Student: The site on ribosomal silencing factor RsfS mixes oily and aromatic side chains with acidic ones. How can a nanobody cover the greasy surface while giving those acids partners?

The target is: MPATEHATRLTLAAARAAADKKAEHLAAIDVSERLGLTDVFLLASGSNDRHVHAIVDAVDEAMHGAGVKRRTREGFADAHWVLVDYGDVVVHVLQNEDREFYSLERLWKDCPAVELPADLTQPDGPKEDEGGGREDAAS

The starting binder is: QLQLVESGGGLVQAGGSLRLSCTASGSTYNMGWFRQGPGKEREFVAYISKGGVMIYYADSVKGRFTISRDNAKNTLYLQMNSLKSEDTAVYYCAASTIPLFFYFDVWGKGTRVTVSS

Structure prediction before any mutation:
Amino acid sequence: MPATEHATRLTLAAARAAADKKAEHLAAIDVSERLGLTDVFLLASGSNDRHVHAIVDAVDEAMHGAGVKRRTREGFADAHWVLVDYGDVVVHVLQNEDREFYSLERLWKDCPAVELPADLTQPDGPKEDEGGGREDAAS
Amino acid sequence: QLQLVESGGGLVQAGGSLRLSCTASGSTYNMGWFRQGPGKEREFVAYISKGGVMIYYADSVKGRFTISRDNAKNTLYLQMNSLKSEDTAVYYCAASTIPLFFYFDVWGKGTRVTVSS
Repeated sequence: MPATEHATRLTLAAARAAADKKAEHLAAIDVSERLGLTDVFLLASGSNDRHVHAIVDAVDEAMHGAGVKRRTREGFADAHWVLVDYGDVVVHVLQNEDREFYSLERLWKDCPAVELPADLTQPDGPKEDEGGGREDAAS
Repeated sequence: QLQLVESGGGLVQAGGSLRLSCTASGSTYNMGWFRQGPGKEREFVAYISKGGVMIYYADSVKGRFTISRDNAKNTLYLQMNSLKSEDTAVYYCAASTIPLFFYFDVWGKGTRVTVSS
């Protein structure tokens, strides 16, 4: 059973907020069939404690603006791996120093990715200057 | 390396209670319980984050089972109340070596629970 339109809309709002704070390695995974507890995992990373806090705060503000309150949050003070539960969407914000982040999509190969359509890349795709195949400044 | 050892399984009457324990040999992050009934696929039962603030249950056990953990003892618990024959299964402890939500890379060998009617 795929993620709902509501969960997808929230994921897009959270992803934009994270991208606006220059979050790296953004990925969204449809986990709705695996556990049935939540629909989407959003993954993002930052370079240090302050960057992780900024991403988490921006996501929380965007979700609040979309009418969704945070249910729980864990790991914020330590800022190495923050989990934020919004119900239909769970957001992970972790520090870049953890190289295992690049393996996370492989760990979830059984689950479909949530596609980021072209209009969702309007927040200057966070990888265009870092890891994209093109080097233009447009996004 | 990291090992999980479940205990507390056994035979219990329907309507009864049983408490499972799982001791980890080292540091863990998030932990959970899964089960596999006769002829069935392994299914999720309960989840608890390292900090204990993110707790989730399968619908089939909600209100009857309680997951908890004692990080000082590296021990995970499952209190099972109002047991039904459908709860008959091998119960597996699972843990994560990274803090990723609902990710489990270490599994115990299981403890058998039989609920007689």

Tutor: Initially, binder residues 98 to 103, numbered sequentially along the chain, lie against the hydrophobic surface, while its S49 and G51 hydrogen-bond to target E74, and its Y56 to target D85. All structures and outcomes here come from computation rather than measurement. Each mutant is built on, and compared with, the best design so far, called the template.

Student: Binder L100 touches target W81 and H92. Does L to F at position 100 gain or lose affinity?

Tutor: It gains predicted affinity and becomes the template. The ring keeps both contacts and adds target F41, L43, L104 and W108, probably filling a hydrophobic hollow more completely.

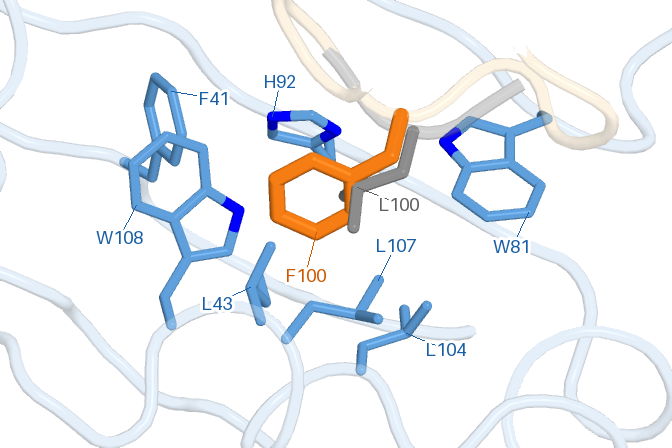
L to F at position 100, with the old side chain gray, the new one orange, and target residues including F41, W81 and W108 blue. In every panel, a dashed line is a polar contact in that particular model; the text counts only contacts that most of the models share.

Student: How does F to R at position 100, replacing the ring in that hollow, fare?

Tutor: Far worse in the prediction, so F100 stays. No reliable binding arrangement emerges, plausibly because burying a charge among oily groups is costly.

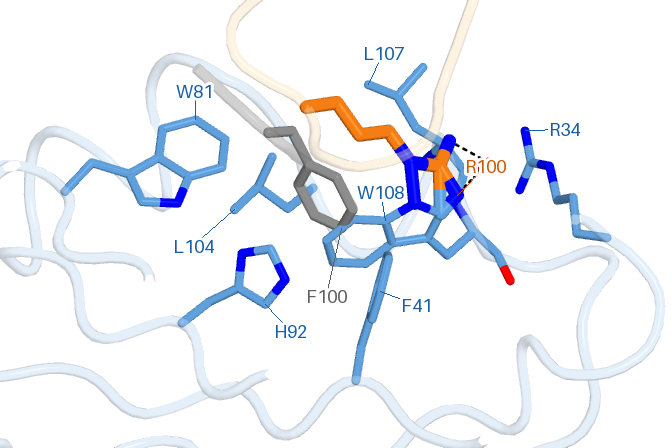
F to R at position 100, near target F41, W81 and W108.

Student: Binder F101 touches target F41 and V90, and binder F102 touches target L35 and L37. How would you characterise F to W at position 101 with F to Y at position 102?

Tutor: Predicted binding is greatly impaired, and the binder's placement becomes uncertain. The larger ring may crowd its neighbours, or the hydroxyl may suit the leucines poorly, but the pair cannot separate these possibilities.

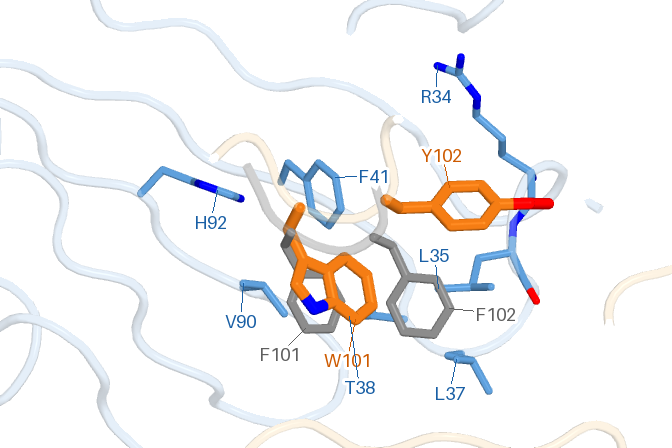
F to W at position 101 and F to Y at position 102, near target L35, L37, F41 and V90.

Student: Binder P99 rests on target W81. What does P to W at position 99, with F to N at position 101, do to the complex's strength?

Tutor: It is predicted to weaken it greatly, leaving no dependable structure. Losing proline could loosen the loop, and asparagine is a small, polar substitute for a ring.

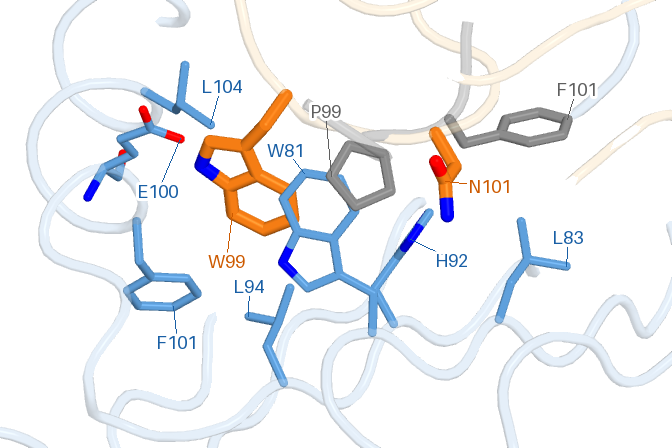
P to W at position 99 and F to N at position 101, near target W81, L83 and H92.

Student: Binder M54 lies against target T72, R73, L83 and V84. Does M to F at position 54 gain or lose affinity?

Tutor: Neither, as modelled, so the template keeps methionine. The ring trades target V84 for E74 and D85, suggesting room for a different shape but little reward.

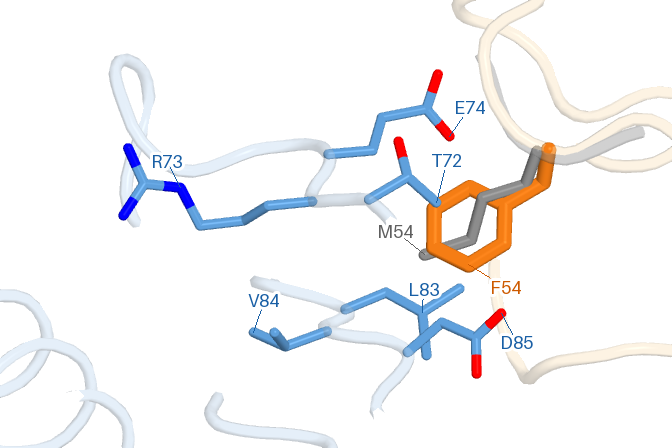
M to F at position 54, near target T72, E74, L83 and D85.

Student: How does P to T at position 99 with F to T at position 101 fare, given the old contacts with target W81, F41 and V90?

Tutor: Its predicted binding is far worse, with no clear placement. Threonine probably replaces neither proline's rigidity nor phenylalanine's broad surface, though either change could be responsible.

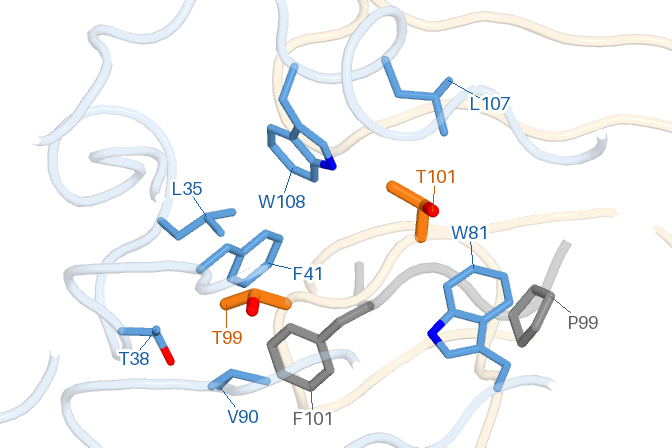
P to T at position 99 and F to T at position 101, near target F41, W81 and V90.

Student: Binder I98 also touches target W81. Characterise the outcome of I to F at position 98.

Tutor: Computed binding is impaired, so isoleucine stays. The ring still touches target W81, and the contacts don't explain the loss.

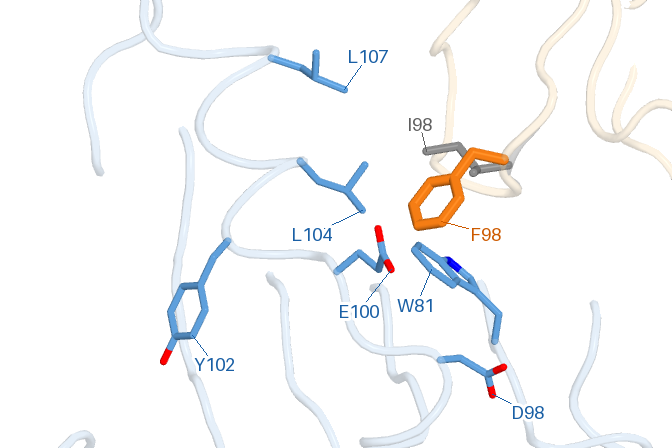
I to F at position 98, near target W81, Y102 and L104.

Student: What does F to R at position 102, replacing the ring against target L35 and L37, do to the complex?

Tutor: It greatly weakens the modelled complex, whose geometry becomes unreliable. Those leucines presumably offer nothing to compensate a charge for leaving water.

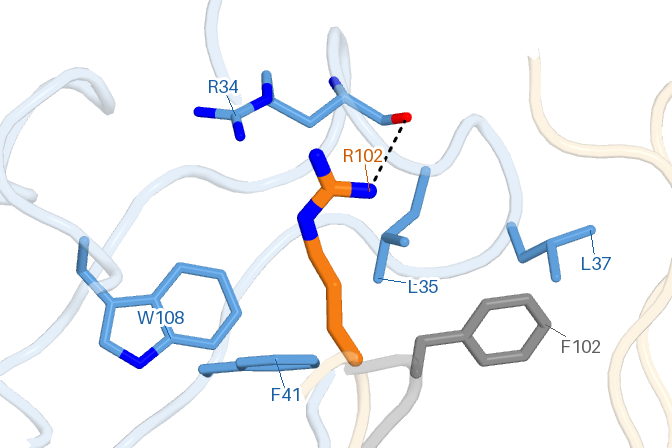
F to R at position 102, near target R34, L35 and L37.

Student: Binder G51 hydrogen-bonds through its backbone to target E74. Does G to Q at position 51, with F to H at position 101, gain or lose affinity?

Tutor: It loses much predicted affinity, and no convincing arrangement appears. Histidine may be too polar for target F41 and V90, or the loop may need glycine's flexibility.

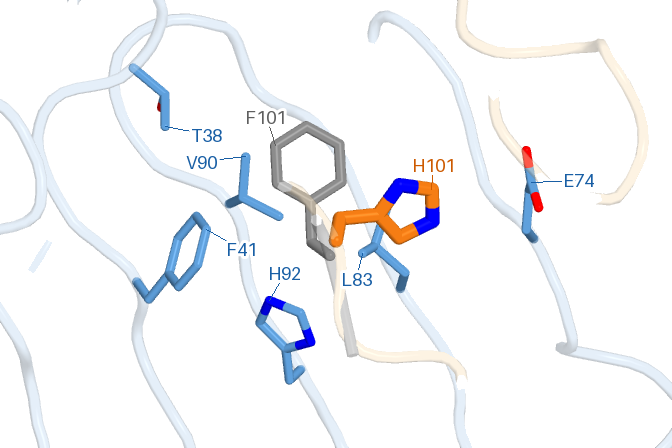
F to H at position 101, near target F41, V90 and H92.

Student: Binder K50 only grazes target E74, while binder V53 rests against it. How does K to R at position 50 with V to A at position 53 fare?

Tutor: It is predicted to fare better, and both changes enter the template. R50 still only grazes target E74, while A53 keeps its contact and adds backbone hydrogen bonds to target T72 and E74. A smaller side chain may let the backbone approach, but neither change is tested alone.

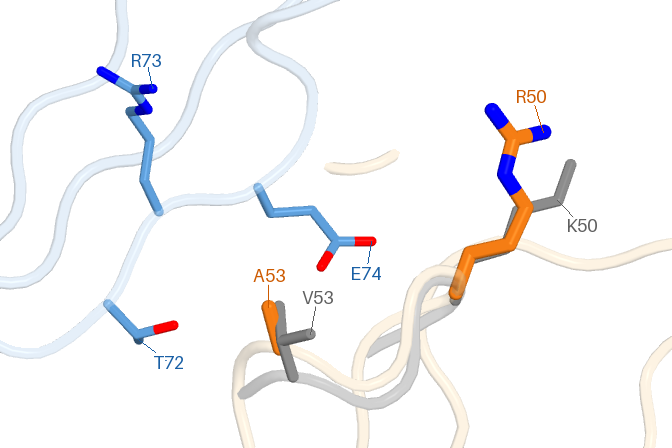
K to R at position 50 and V to A at position 53, near target T72, R73 and E74.

Student: Binder Y56 touches target L37 and hydrogen-bonds to target D85. Characterise Y to K at position 56 with F to Y at position 102, beside the target's leucines.

Tutor: Expected binding is severely impaired, without a trustworthy structure. Lysine could in principle pair with the acid, but it sacrifices the ring's packing. Tyrosine at 102 also appears in an earlier losing pair, so the cause is unresolved.

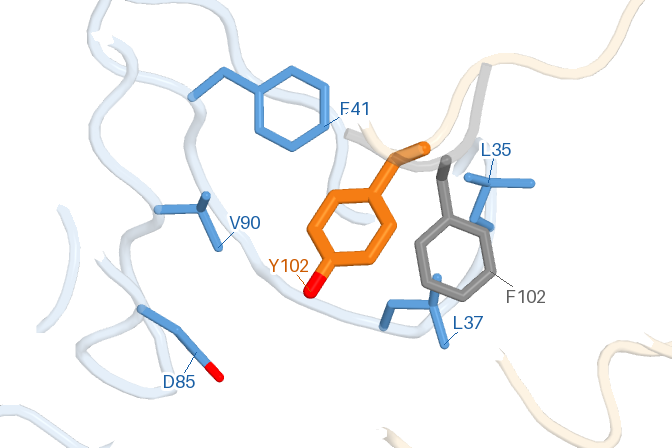
F to Y at position 102, near target L35, L37 and F41.

Student: In this template, binder F100 touches target L107 along with the rest of its hollow. What does F to G at position 100 do to the complex?

Tutor: It weakens it sharply in the prediction. Glycine merely brushes target W81 and L83. Binder A53 also loses its hydrogen bond to target E74, and binder I98 its contact with target W81, suggesting that the disturbance spreads.

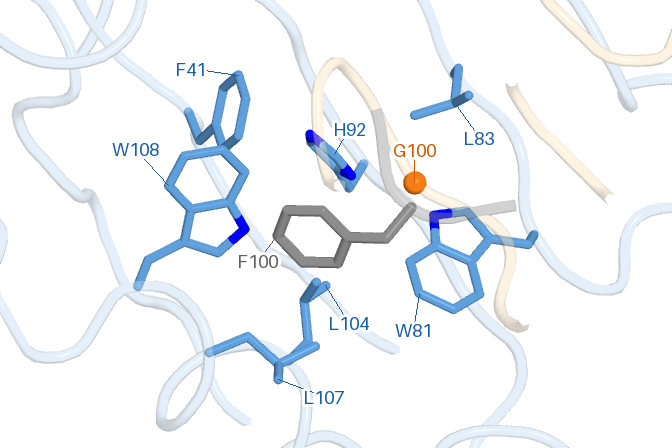
F to G at position 100, near target W81, L83 and H92.

Student: Binder G51 bonds to target E74, and binder P99 meets target W81. Does G to R at position 51, with P to W at position 99, gain or lose affinity?

Tutor: Predicted affinity falls steeply, and the binder finds no settled position. Glycine and proline may both set loop shapes, but their effects cannot be separated here.

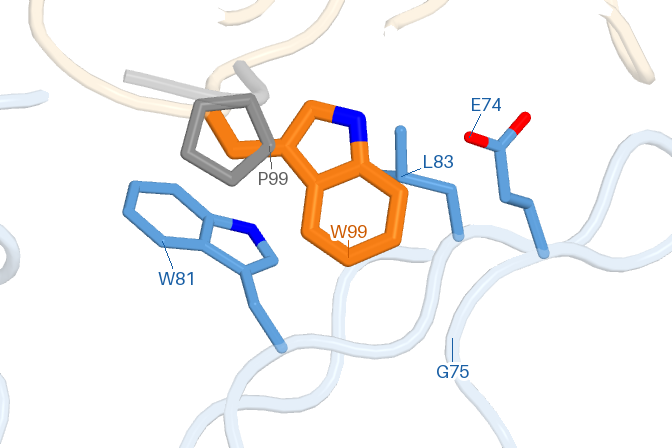
P to W at position 99, near target E74, W81 and L83.

Student: Binder T97 scarcely reaches target Y102. How does T to D at position 97, with F to A at position 100 in the hollow, fare?

Tutor: It is predicted to fare about equally, and the template stands. Binder D97 makes no consistent contact, and A100 touches only target W81, so the contacts don't explain this tolerance. Alanine may preserve a loop shape that glycine cannot, or aspartate may compensate for the missing ring.

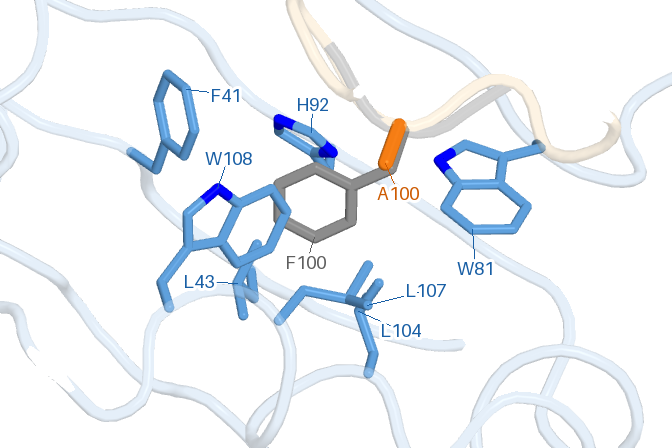
F to A at position 100, near target F41, W81 and W108.

Student: Characterise F to S at position 101, replacing the ring against target F41 and V90.

Tutor: Modelled binding is greatly impaired, with no credible placement. This change comes alone, so the loss belongs to position 101, where serine probably leaves the oily patch uncovered.

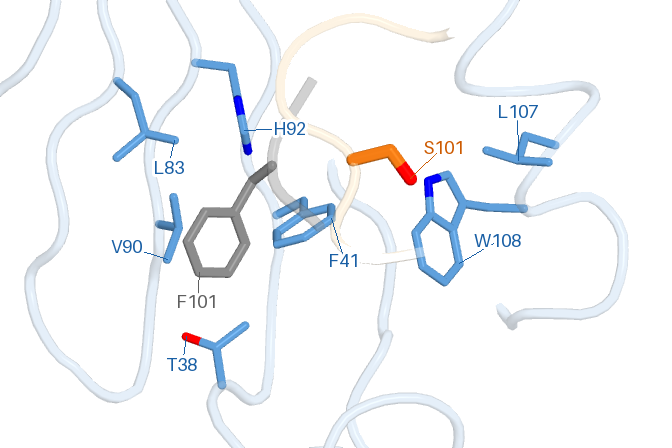
F to S at position 101, near target F41, V90 and H92.

Student: Binder Y103 rests on target L107. What does Y to F at position 103, with F to S at position 101, do to the complex?

Tutor: The computed complex is much weaker and its structure uncertain. The serine alone could account for that, so this says little about position 103.

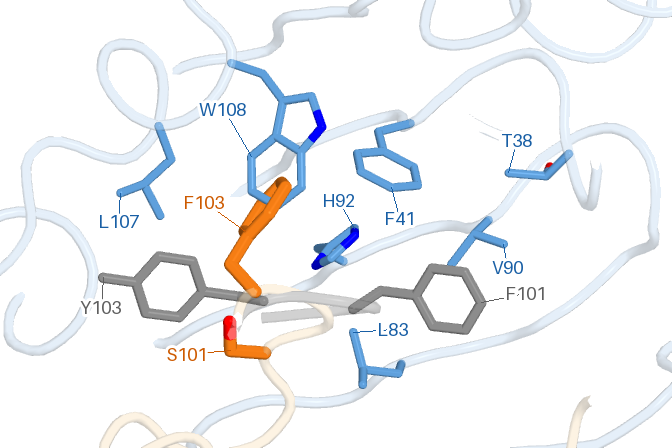
Y to F at position 103 and F to S at position 101, laid onto the template's pose near target F41, V90 and L107.

Student: Binder G52 skims target E74. Does G to R at position 52, with Y to L at position 103 against target L107, gain or lose affinity?

Tutor: It gains predicted affinity, and both changes are kept. Binder R52 still only skims target E74, and binder L103 still rests on target L107, so the contacts neither explain the gain nor single out either change.

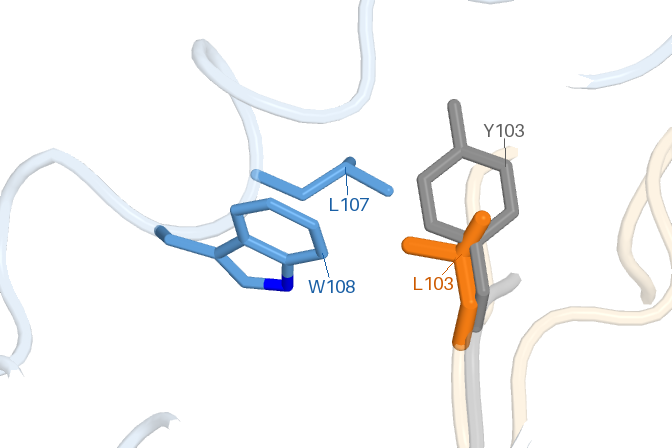
Y to L at position 103, near target L107 and W108.

Student: Which design is best overall, and what does this target want?

Tutor: The best carries R50, R52, A53, F100 and L103, and is predicted to bind far better than the start.

Its sequence is: QLQLVESGGGLVQAGGSLRLSCTASGSTYNMGWFRQGPGKEREFVAYISRGRAMIYYADSVKGRFTISRDNAKNTLYLQMNSLKSEDTAVYYCAASTIPFFFLFDVWGKGTRVTVSS

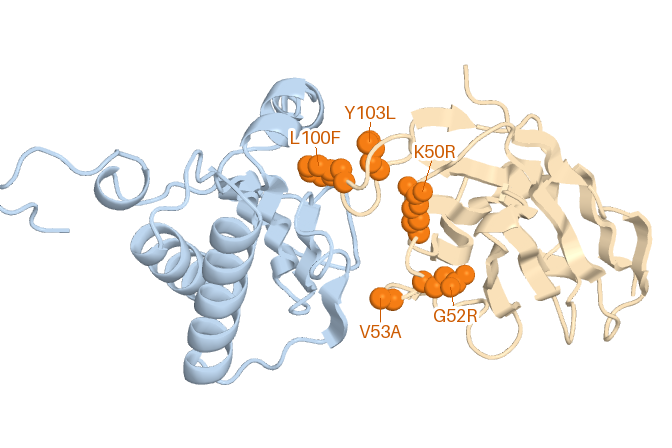
The final complex, with the target pale blue, the binder pale orange, and side chains that differ from the start as orange spheres.

The predictions favor a hydrophobic binder loop: F100 in the hollow around target W81 and W108, F101 against target F41 and V90, and F102 against target L35 and L37, flanked by binder I98, P99 and L103. For the acids, they favor keeping hydrogen bonds from binder S49 and the backbone of R50, G51 and A53 to target E74, and from binder Y56 to target D85. Position 54 accepts methionine or phenylalanine. They disfavor arginine at 100 or 102, glycine at 100, phenylalanine at 98 and serine at 101, where every replacement tried belongs to a mutant with far worse predicted binding.